Engineer: The target is the nucleotidyltransferase domain-containing protein from Anaerovibrio slackiae: MPDYRSIMDKYIYKLQEIYGSKMKAVILYGSYARGDYTAESDIDIMLLVDMPDKEISKLFAKTSDMTYDFNFDNHIDISLIVKDINQFYKWVMVHPFYQNVQKEGVVLYGAA

The starting nanobody, numbered sequentially, is: EVQLVESGGGLVQAGGSLRLSCVASGITISLNNMAWYRQPPGNERDWVATILKELTLYADSVKGRFTVSRDNAKNTLYLQMNSLEPEDTATYYCWDISNNIWGQGTLVTVSS

A model of the two together, with the target as the first chain:
């Protein structure tokens, strides 16, 4: 994990360029959060934003294009999910995947 | 036995303040991911705020008015509620996300 922190900071900066002040949290989950990743593992990232799903959808192509280029340039496999923070916390108490993100997740970025 | 017990609810005039407490027994919550939810009469539980280690996140409806904090020495989570509105009327629940344990709730009634 320490070897990837500087790369993750750069990726977070790229996300901030897209989402600005709406960006509320970046959470690492999956094998990288648990510490049991391999060379073949994706880096699983959830971005929580303060915007409705319709607005997130408008930014999907831009976010996907940036992530693809970033993965290519840095020889890594980031897998990003962007969710409305209000919907995430509305459903986390019944959604097994969201529960797992909350239980195992490592906060990489948080807005004050 | 493991319990979360909320207290501090009551009747308050619009514009007033209350501080809710969530006291844990049988577990230590000092490093746990914790949340506050509320259930308005006749409605589903709504997200209020979440604390992830040092990061606090708030629903839009309470941002700027509510503050989450914890006192590790007292094993207690707090919700400071200022500028209360009638729409804040609800039963407020404390949730230990890390252990998936809910409190029994404390009623807050805000009169106009």
């Amino acid at each position: 994990m320490p070897d990837y922190r500087s790369i993750m900071d750069k990726y977070i900066y790229k996300l901030q360029e897209i989402y600005g002040s709406k960006m509320k949290a970046v959470i690492l989950y999956g094998s990288y959060a648990r510490g049991d990743y391999t060379a073949e593992s994706d880096i699983d990232i959830m971005l929580l934003v303060d915007m409705p799903d319709k607005e997130i959808s408008k930014l999907f192509a831009k976010t996907s294009d940036m992530t693809y280029d970033f993965n290519f340039d840095n020889h890594i496999d980031i897998s990003l999910i962007v969710k409305d923070i209000n919907q995430f916390y509305k459903w986390v108490m019944v959604h097994p995947f969201y529960q797992n993100v909350q239980k195992e997740g490592v906060v990489l970025y948080g807005a004050a | 036995e493991v319990q979360l017990v909320e207290s501090g609810g009551g009747l308050v005039q619009a514009g007033g303040s209350l501080r809710l407490s969530c006291v844990a027994s049988g577990i230590t919550i000092s490093l746990n991911n914790m949340a506050w939810y509320r259930q308005p009469p006749g409605n589903e539980r709504d997200w209020v705020a979440t604390i992830l280690k040092e990061l606090t996140l708030y629903a839009d409806s309470v941002k700027g008015r509510f503050t989450v904090s914890r006192d590790n020495a007292k094993n207690t989570l707090y919700l400071q509620m200022n500028s209360l509105e009638p729409e804040d009327t609800a039963t407020y629940y404390c949730w230990d996300i890390s252990n998936n344990i809910w409190g029994q709730g404390t009623l807050v009634t805000v009169s106009s």

All structures and binding effects here are computed, not measured.

Rank I97L+S98N against the starting design: which binds more strongly?

Analyst: The candidate is predicted to be stronger and becomes the baseline. In CDR3, leucine rests against target Q102 as isoleucine did, while N98 grazes target K103, where serine had no lasting contact. Neither swap can be credited alone.

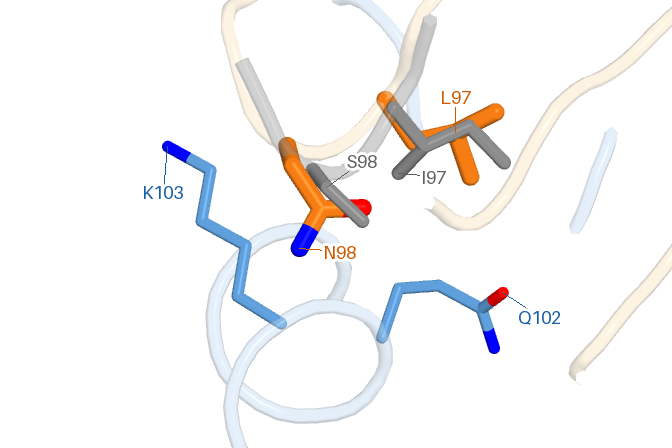
I97L+S98N beside target Q102 and K103, with old side chains gray, new ones orange and target residues blue. In every panel, a dashed line is a polar contact in that particular model; the discussion ignores those that don't recur across predictions.

Engineer: Does L57I tend to improve or spoil binding?

Analyst: It tends to spoil predicted binding, so L57 stays. This CDR2 leucine touches target A25, I85 and Y89, whereas isoleucine keeps only I85. Branching nearer the backbone probably fits this hydrophobic patch less well.

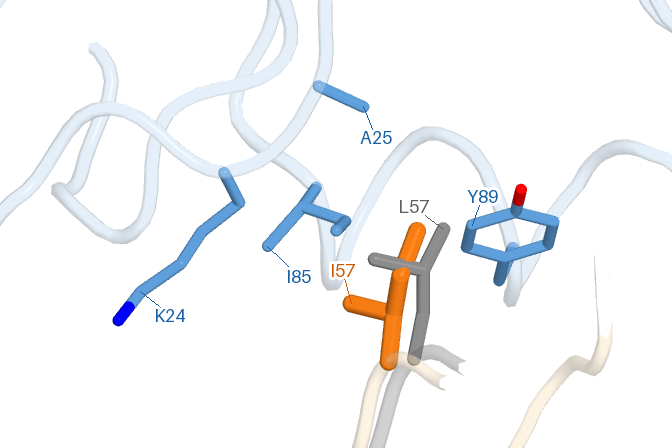
L57I with target K24, A25, I85 and Y89.

Engineer: Describe the change in predicted affinity from L52W.

Analyst: Predicted affinity rises, and W52 joins the baseline. Leucine at this CDR2 position meets only target V107, while tryptophan spans I27, Q102, G105 and V107. Its broad ring plausibly buries more surface. Binder L55 also gains target V107, though binder W47 loses target N86.

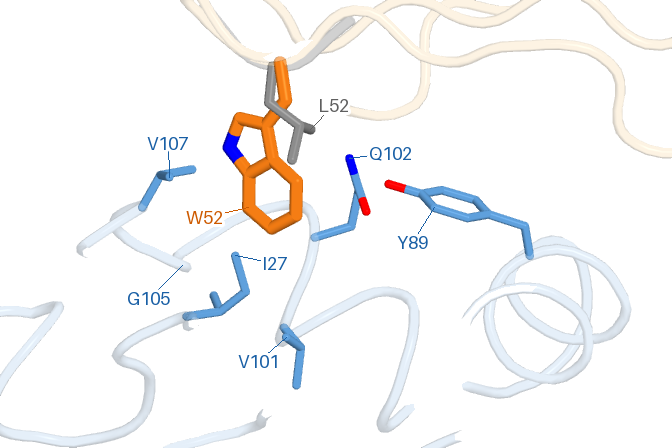
L52W with target I27, Y89, V101, Q102, G105 and V107.

Engineer: Would you expect T50S+L57Y to loosen the binder's hold?

Analyst: Yes, the modelled hold loosens, and the baseline stands. In CDR2, S50 keeps threonine's contact with target Y89. Y57 retains target I85 but trades Y89 for K24, hydrogen bonding to its backbone. Binder N33 loses its hydrogen bond to target Q102, and binder W47 and W52 lose target I85 and G105 respectively. These losses may outweigh the gains, which include W47 touching target N86 again.

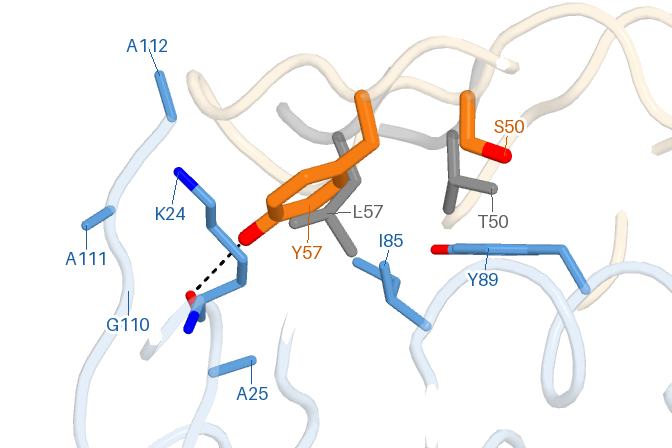
T50S+L57Y with target K24, A25, I85, Y89, G110, A111 and A112.

Engineer: Compared with the baseline, does N33F improve binding?

Analyst: No, predicted binding declines sharply, so N33 stays. This CDR1 asparagine hydrogen bonds to the backbone of target Q102. Phenylalanine is bulkier and its side chain cannot form that bond, which may be why the candidate has no reliable placement on the target.

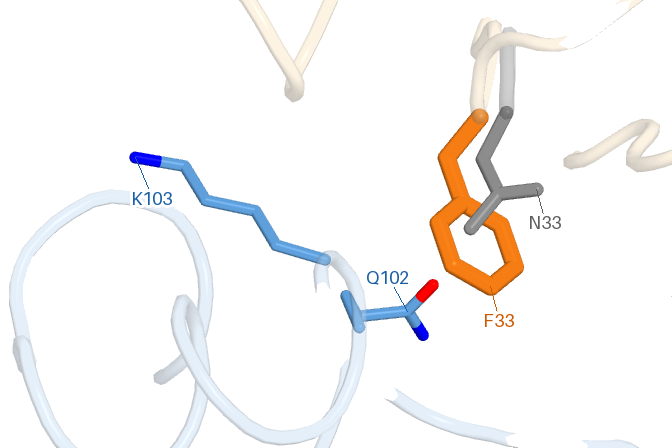
N33F with target Q102 and K103.

Engineer: Which ranks higher, L57F+L97P or the baseline?

Analyst: The baseline, by a wide predicted margin. Its L57 lies against target I85 and Y89, and its L97 against target Q102, but the candidate's position is too uncertain to assign contacts. Phenylalanine might crowd its patch, or proline might distort CDR3.

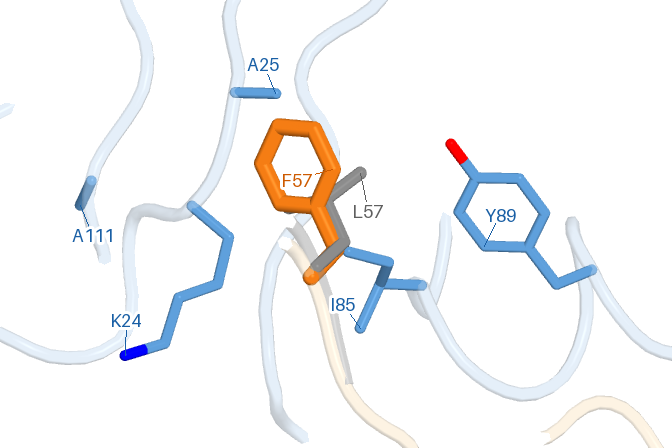
L57F with target K24, A25, I85, Y89 and A111.

Engineer: Does T50I help or harm binding?

Analyst: It seems to do neither in the predictions, so it is not adopted. Isoleucine touches target Y89 as threonine does. Binder E44 gains a salt bridge to target K90, and binder W47 and K63 gain hydrogen bonds to target N86 and the A112 backbone. However, binder L57 leaves target I85 and Y89, so the changes may cancel.

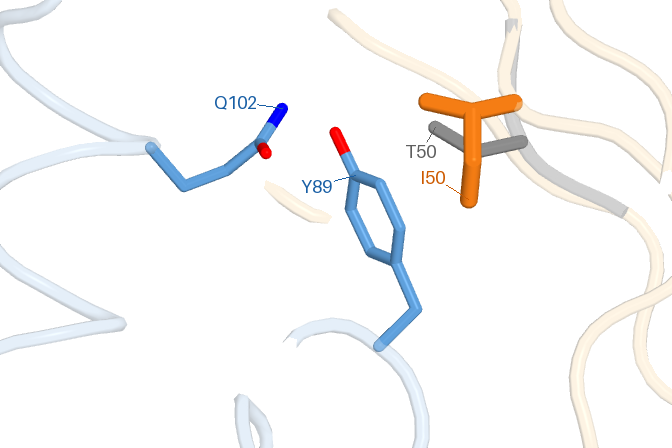
T50I with target Y89 and Q102.

Engineer: What happens to predicted affinity with L55S+L57I?

Analyst: Predicted affinity falls steeply, and both leucines stay. In CDR2, L55 covers target V107 and G110, while L57 covers target I85 and Y89. No dependable arrangement emerges for the candidate. L57I was already unfavorable alone, and a small, polar serine probably removes more hydrophobic contact.

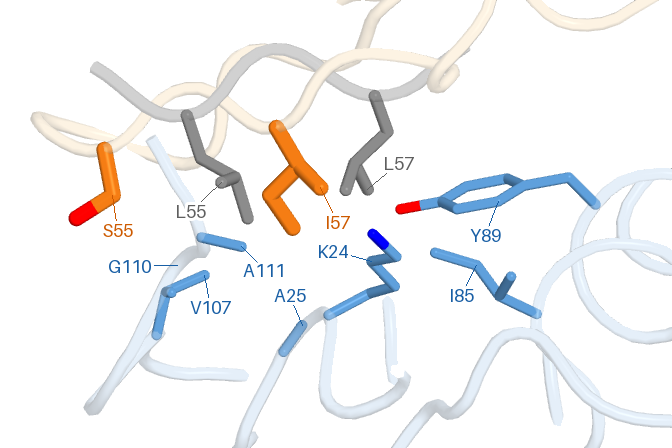
L55S+L57I with target K24, A25, I85, Y89, V107, G110 and A111.

Engineer: Would K53G loosen the hold?

Analyst: No, it tightens the computed hold and enters the baseline. Neither lysine nor glycine at this CDR2 position touches the target consistently, so contacts do not explain the gain. Glycine might ease the loop's shape next to binder W52.

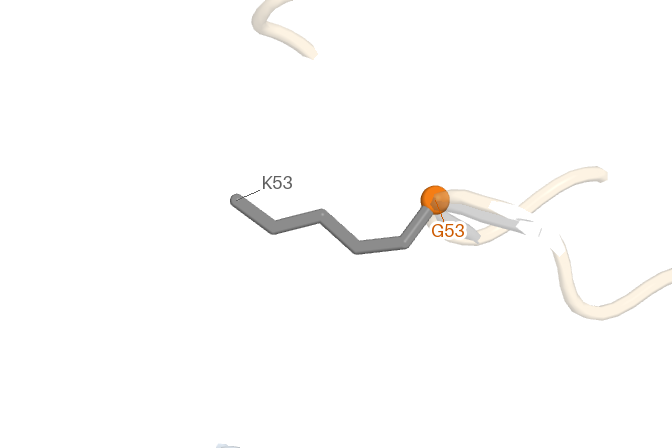
K53G, with no target residue near enough to draw.

Engineer: Does the T50P version bind better than the baseline?

Analyst: No, predicted binding declines, and the swap is dropped. Proline still meets target Y89, and binder W47, W52 and K63 gain hydrogen bonds, but binder L57 loses target I85. The contacts give no clear cause. Proline lacks a backbone NH and may disturb the binder's strand.

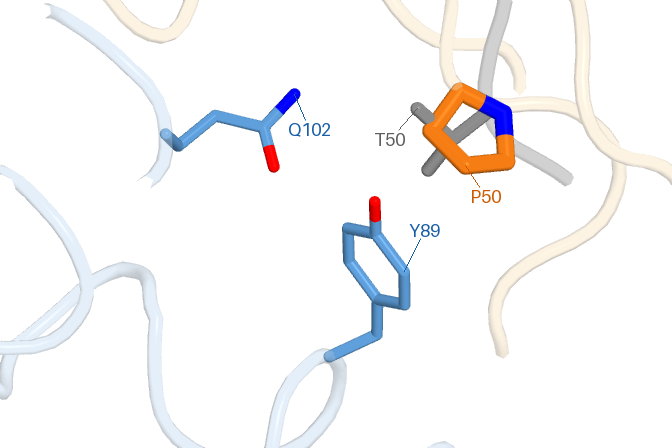
T50P with target Y89 and Q102.

Engineer: Rank N33Y+T50R against the baseline.

Analyst: The baseline is predicted to bind far more strongly and is kept. Its N33 bonds to and rests against target Q102, and its T50 meets target Y89. The candidate cannot be placed with confidence. Tyrosine may repeat the trouble with N33F, though a long, charged arginine could also fit poorly.

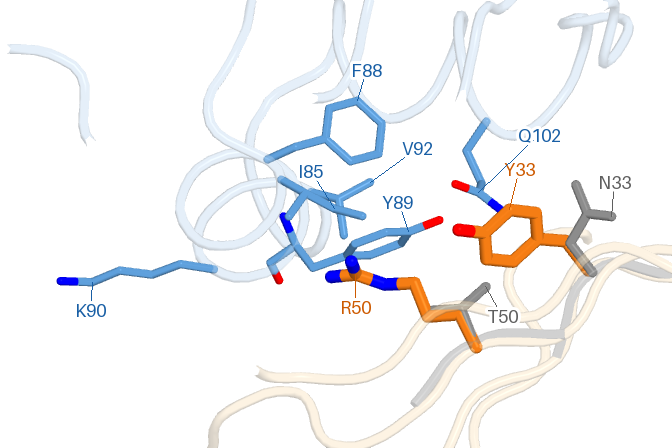
N33Y+T50R laid onto the earlier design's pose, with target I85, F88, Y89, K90, V92 and Q102.

Engineer: Does T50I+L97M tend to improve or spoil binding?

Analyst: It tends to improve predicted binding, and both swaps are carried forward. I50 stays against target Y89, while M97 keeps leucine's contact with target Q102 and also reaches Y89. Binder W47 gains packing and a hydrogen bond with target N86, and binder N33 keeps its bond to target Q102 but loses the packing. T50I alone was about neutral on an earlier baseline, which hints at a role for the flexible methionine, though the two may act together.

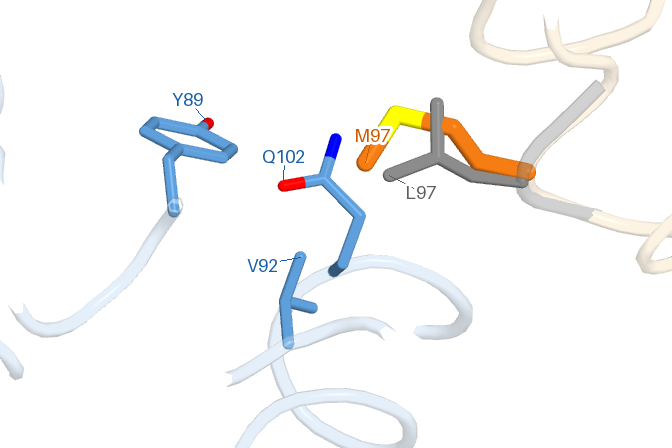
L97M with target Y89, V92 and Q102.

Engineer: How does predicted affinity respond to M97Y?

Analyst: Predicted affinity drops a long way, so M97 stays. Tyrosine keeps target Y89 and Q102 and adds V92, but binder W95 loses that same valine. The rigid ring may be displacing a useful neighbor.

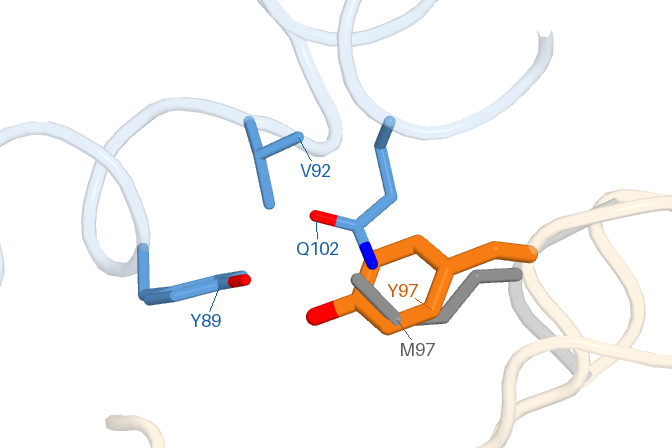
M97Y with target Y89, V92 and Q102.

Engineer: Would you expect W52Y to weaken the hold?

Analyst: Yes, the modelled hold weakens greatly, and W52 is retained. Tyrosine hydrogen bonds to target Y89 and keeps V107, but gives up I27, Q102 and G105. Binder N33 also loses its bond to target Q102. New contacts from binder Y37 to target Y89 and binder D46 to target K90, the latter a salt bridge, apparently cannot replace the larger ring's coverage.

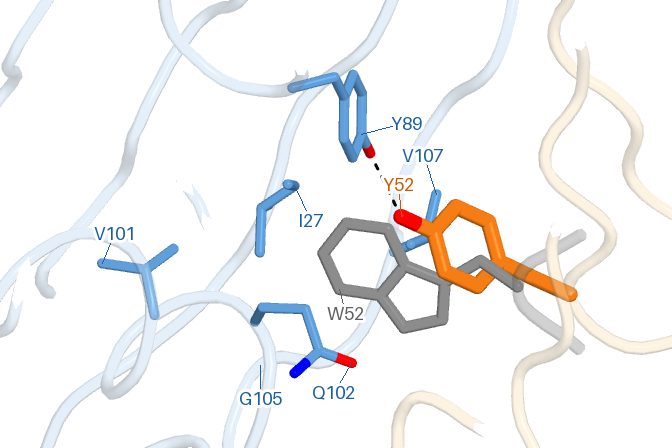
W52Y with target I27, Y89, V101, Q102, G105 and V107.

Engineer: Is binding improved over the baseline with L55M?

Analyst: No, predicted binding declines, so L55 stays. Methionine keeps target V107 and G110 and adds A25, so the contacts do not account for the decline. Leucine's compact shape may simply fit better, with less flexibility to lose on binding.

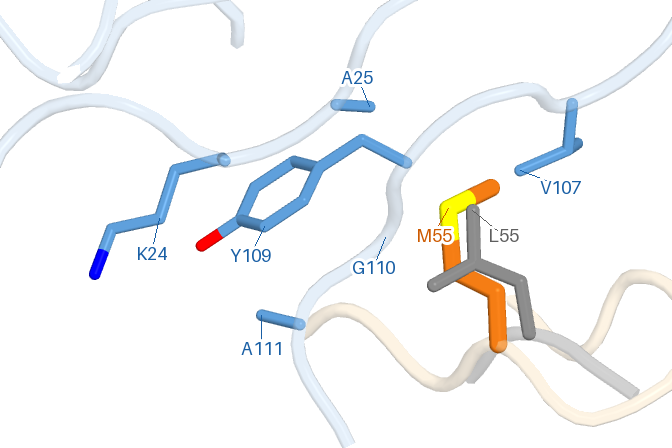
L55M with target K24, A25, V107, Y109, G110 and A111.

Engineer: Which binds more strongly, N33D+I50R or the baseline?

Analyst: The baseline is expected to be much stronger and remains in place. The candidate has no trustworthy bound structure. Charged aspartate cannot donate a hydrogen bond to the backbone of target Q102 as asparagine can, and arginine puts charge where isoleucine meets target Y89. Either could be responsible.

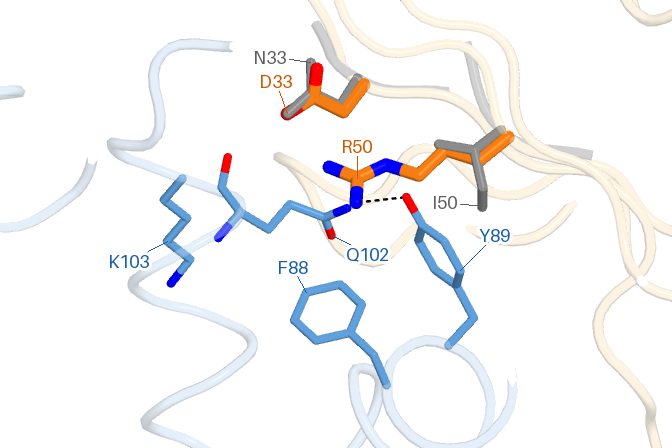
N33D+I50R with target F88, Y89, Q102 and K103.

Engineer: Is L55W likely to improve or spoil binding?

Analyst: It spoils predicted binding badly and is not kept. Tryptophan touches target V107 and G110 just as leucine does, while binder W47 loses its hydrogen bond to target N86. The extra bulk finds no new partner and may shift the binder.

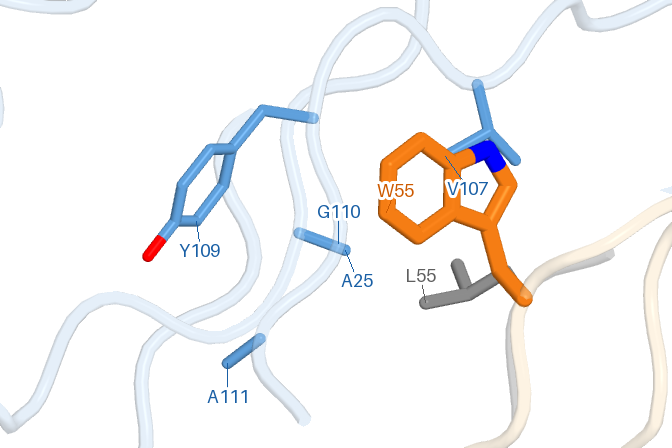
L55W with target A25, V107, Y109, G110 and A111.

Engineer: Describe the change in predicted affinity from M97N.

Analyst: Predicted affinity falls sharply, leaving the baseline unchanged. The shorter, polar asparagine keeps target Q102 but no longer reaches Y89. Binder E44 gains a salt bridge to target K90, and binder K63 and N100 bond to the backbone at target A112 and M93. These apparently do not make up for methionine's nonpolar contact with the ring.

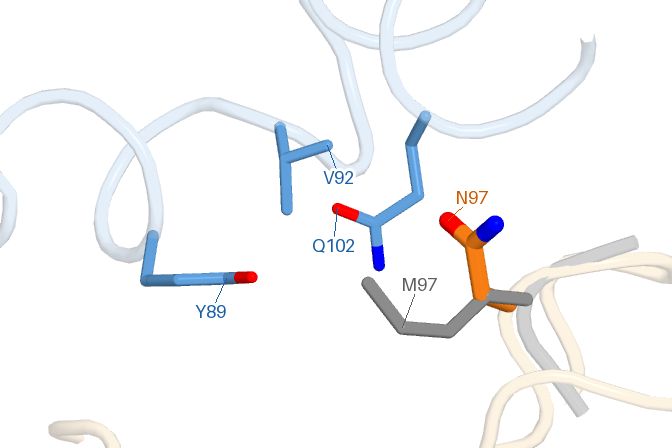
M97N with target Y89, V92 and Q102.

Engineer: Which design is best overall?

Analyst: The one carrying T50I+L52W+K53G+I97M+S98N. It is predicted to bind far better than the start, and its interface is modelled with confidence: EVQLVESGGGLVQAGGSLRLSCVASGITISLNNMAWYRQPPGNERDWVAIIWGELTLYADSVKGRFTVSRDNAKNTLYLQMNSLEPEDTATYYCWDMNNNIWGQGTLVTVSS

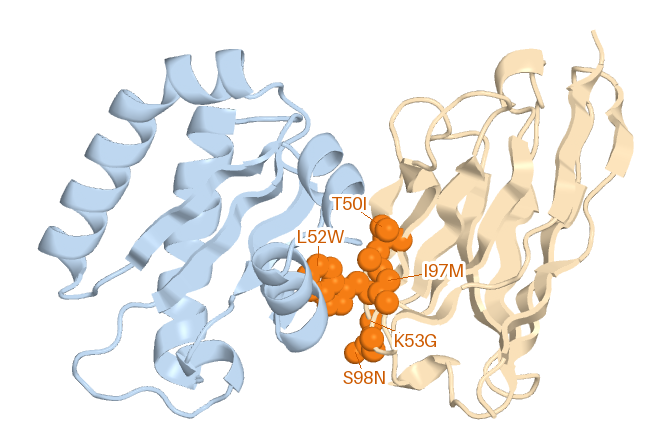
The whole final complex, with the target pale blue, the binder pale orange and side chains that differ from the start as orange spheres.

Engineer: What does this target want from a binder?

Analyst: The predictions favor closely fitted hydrophobic contact around target I85, Y89 and V107, together with a hydrogen bond from binder N33 to the backbone of target Q102. On the binder, that means a broad tryptophan at 52, leucines at 55 and 57, and a flexible methionine at 97 spanning target Y89 and Q102. Binder position 50 accepts threonine or isoleucine, and glycine is favored over lysine at 53. Binder Y37, W47, W95 and W102 line the target's surface from I85 to M93, though no swap tests them.

The predictions disfavor aromatic rings at binder position 33, proline at 50, tyrosine at 52, methionine or tryptophan at 55, isoleucine at 57, and tyrosine or asparagine at 97. Arginine at 50 and aromatics at 57 also fare poorly, but appear only alongside other swaps. Extra hydrogen bonds and salt bridges do not reliably raise predicted affinity when existing packing is lost.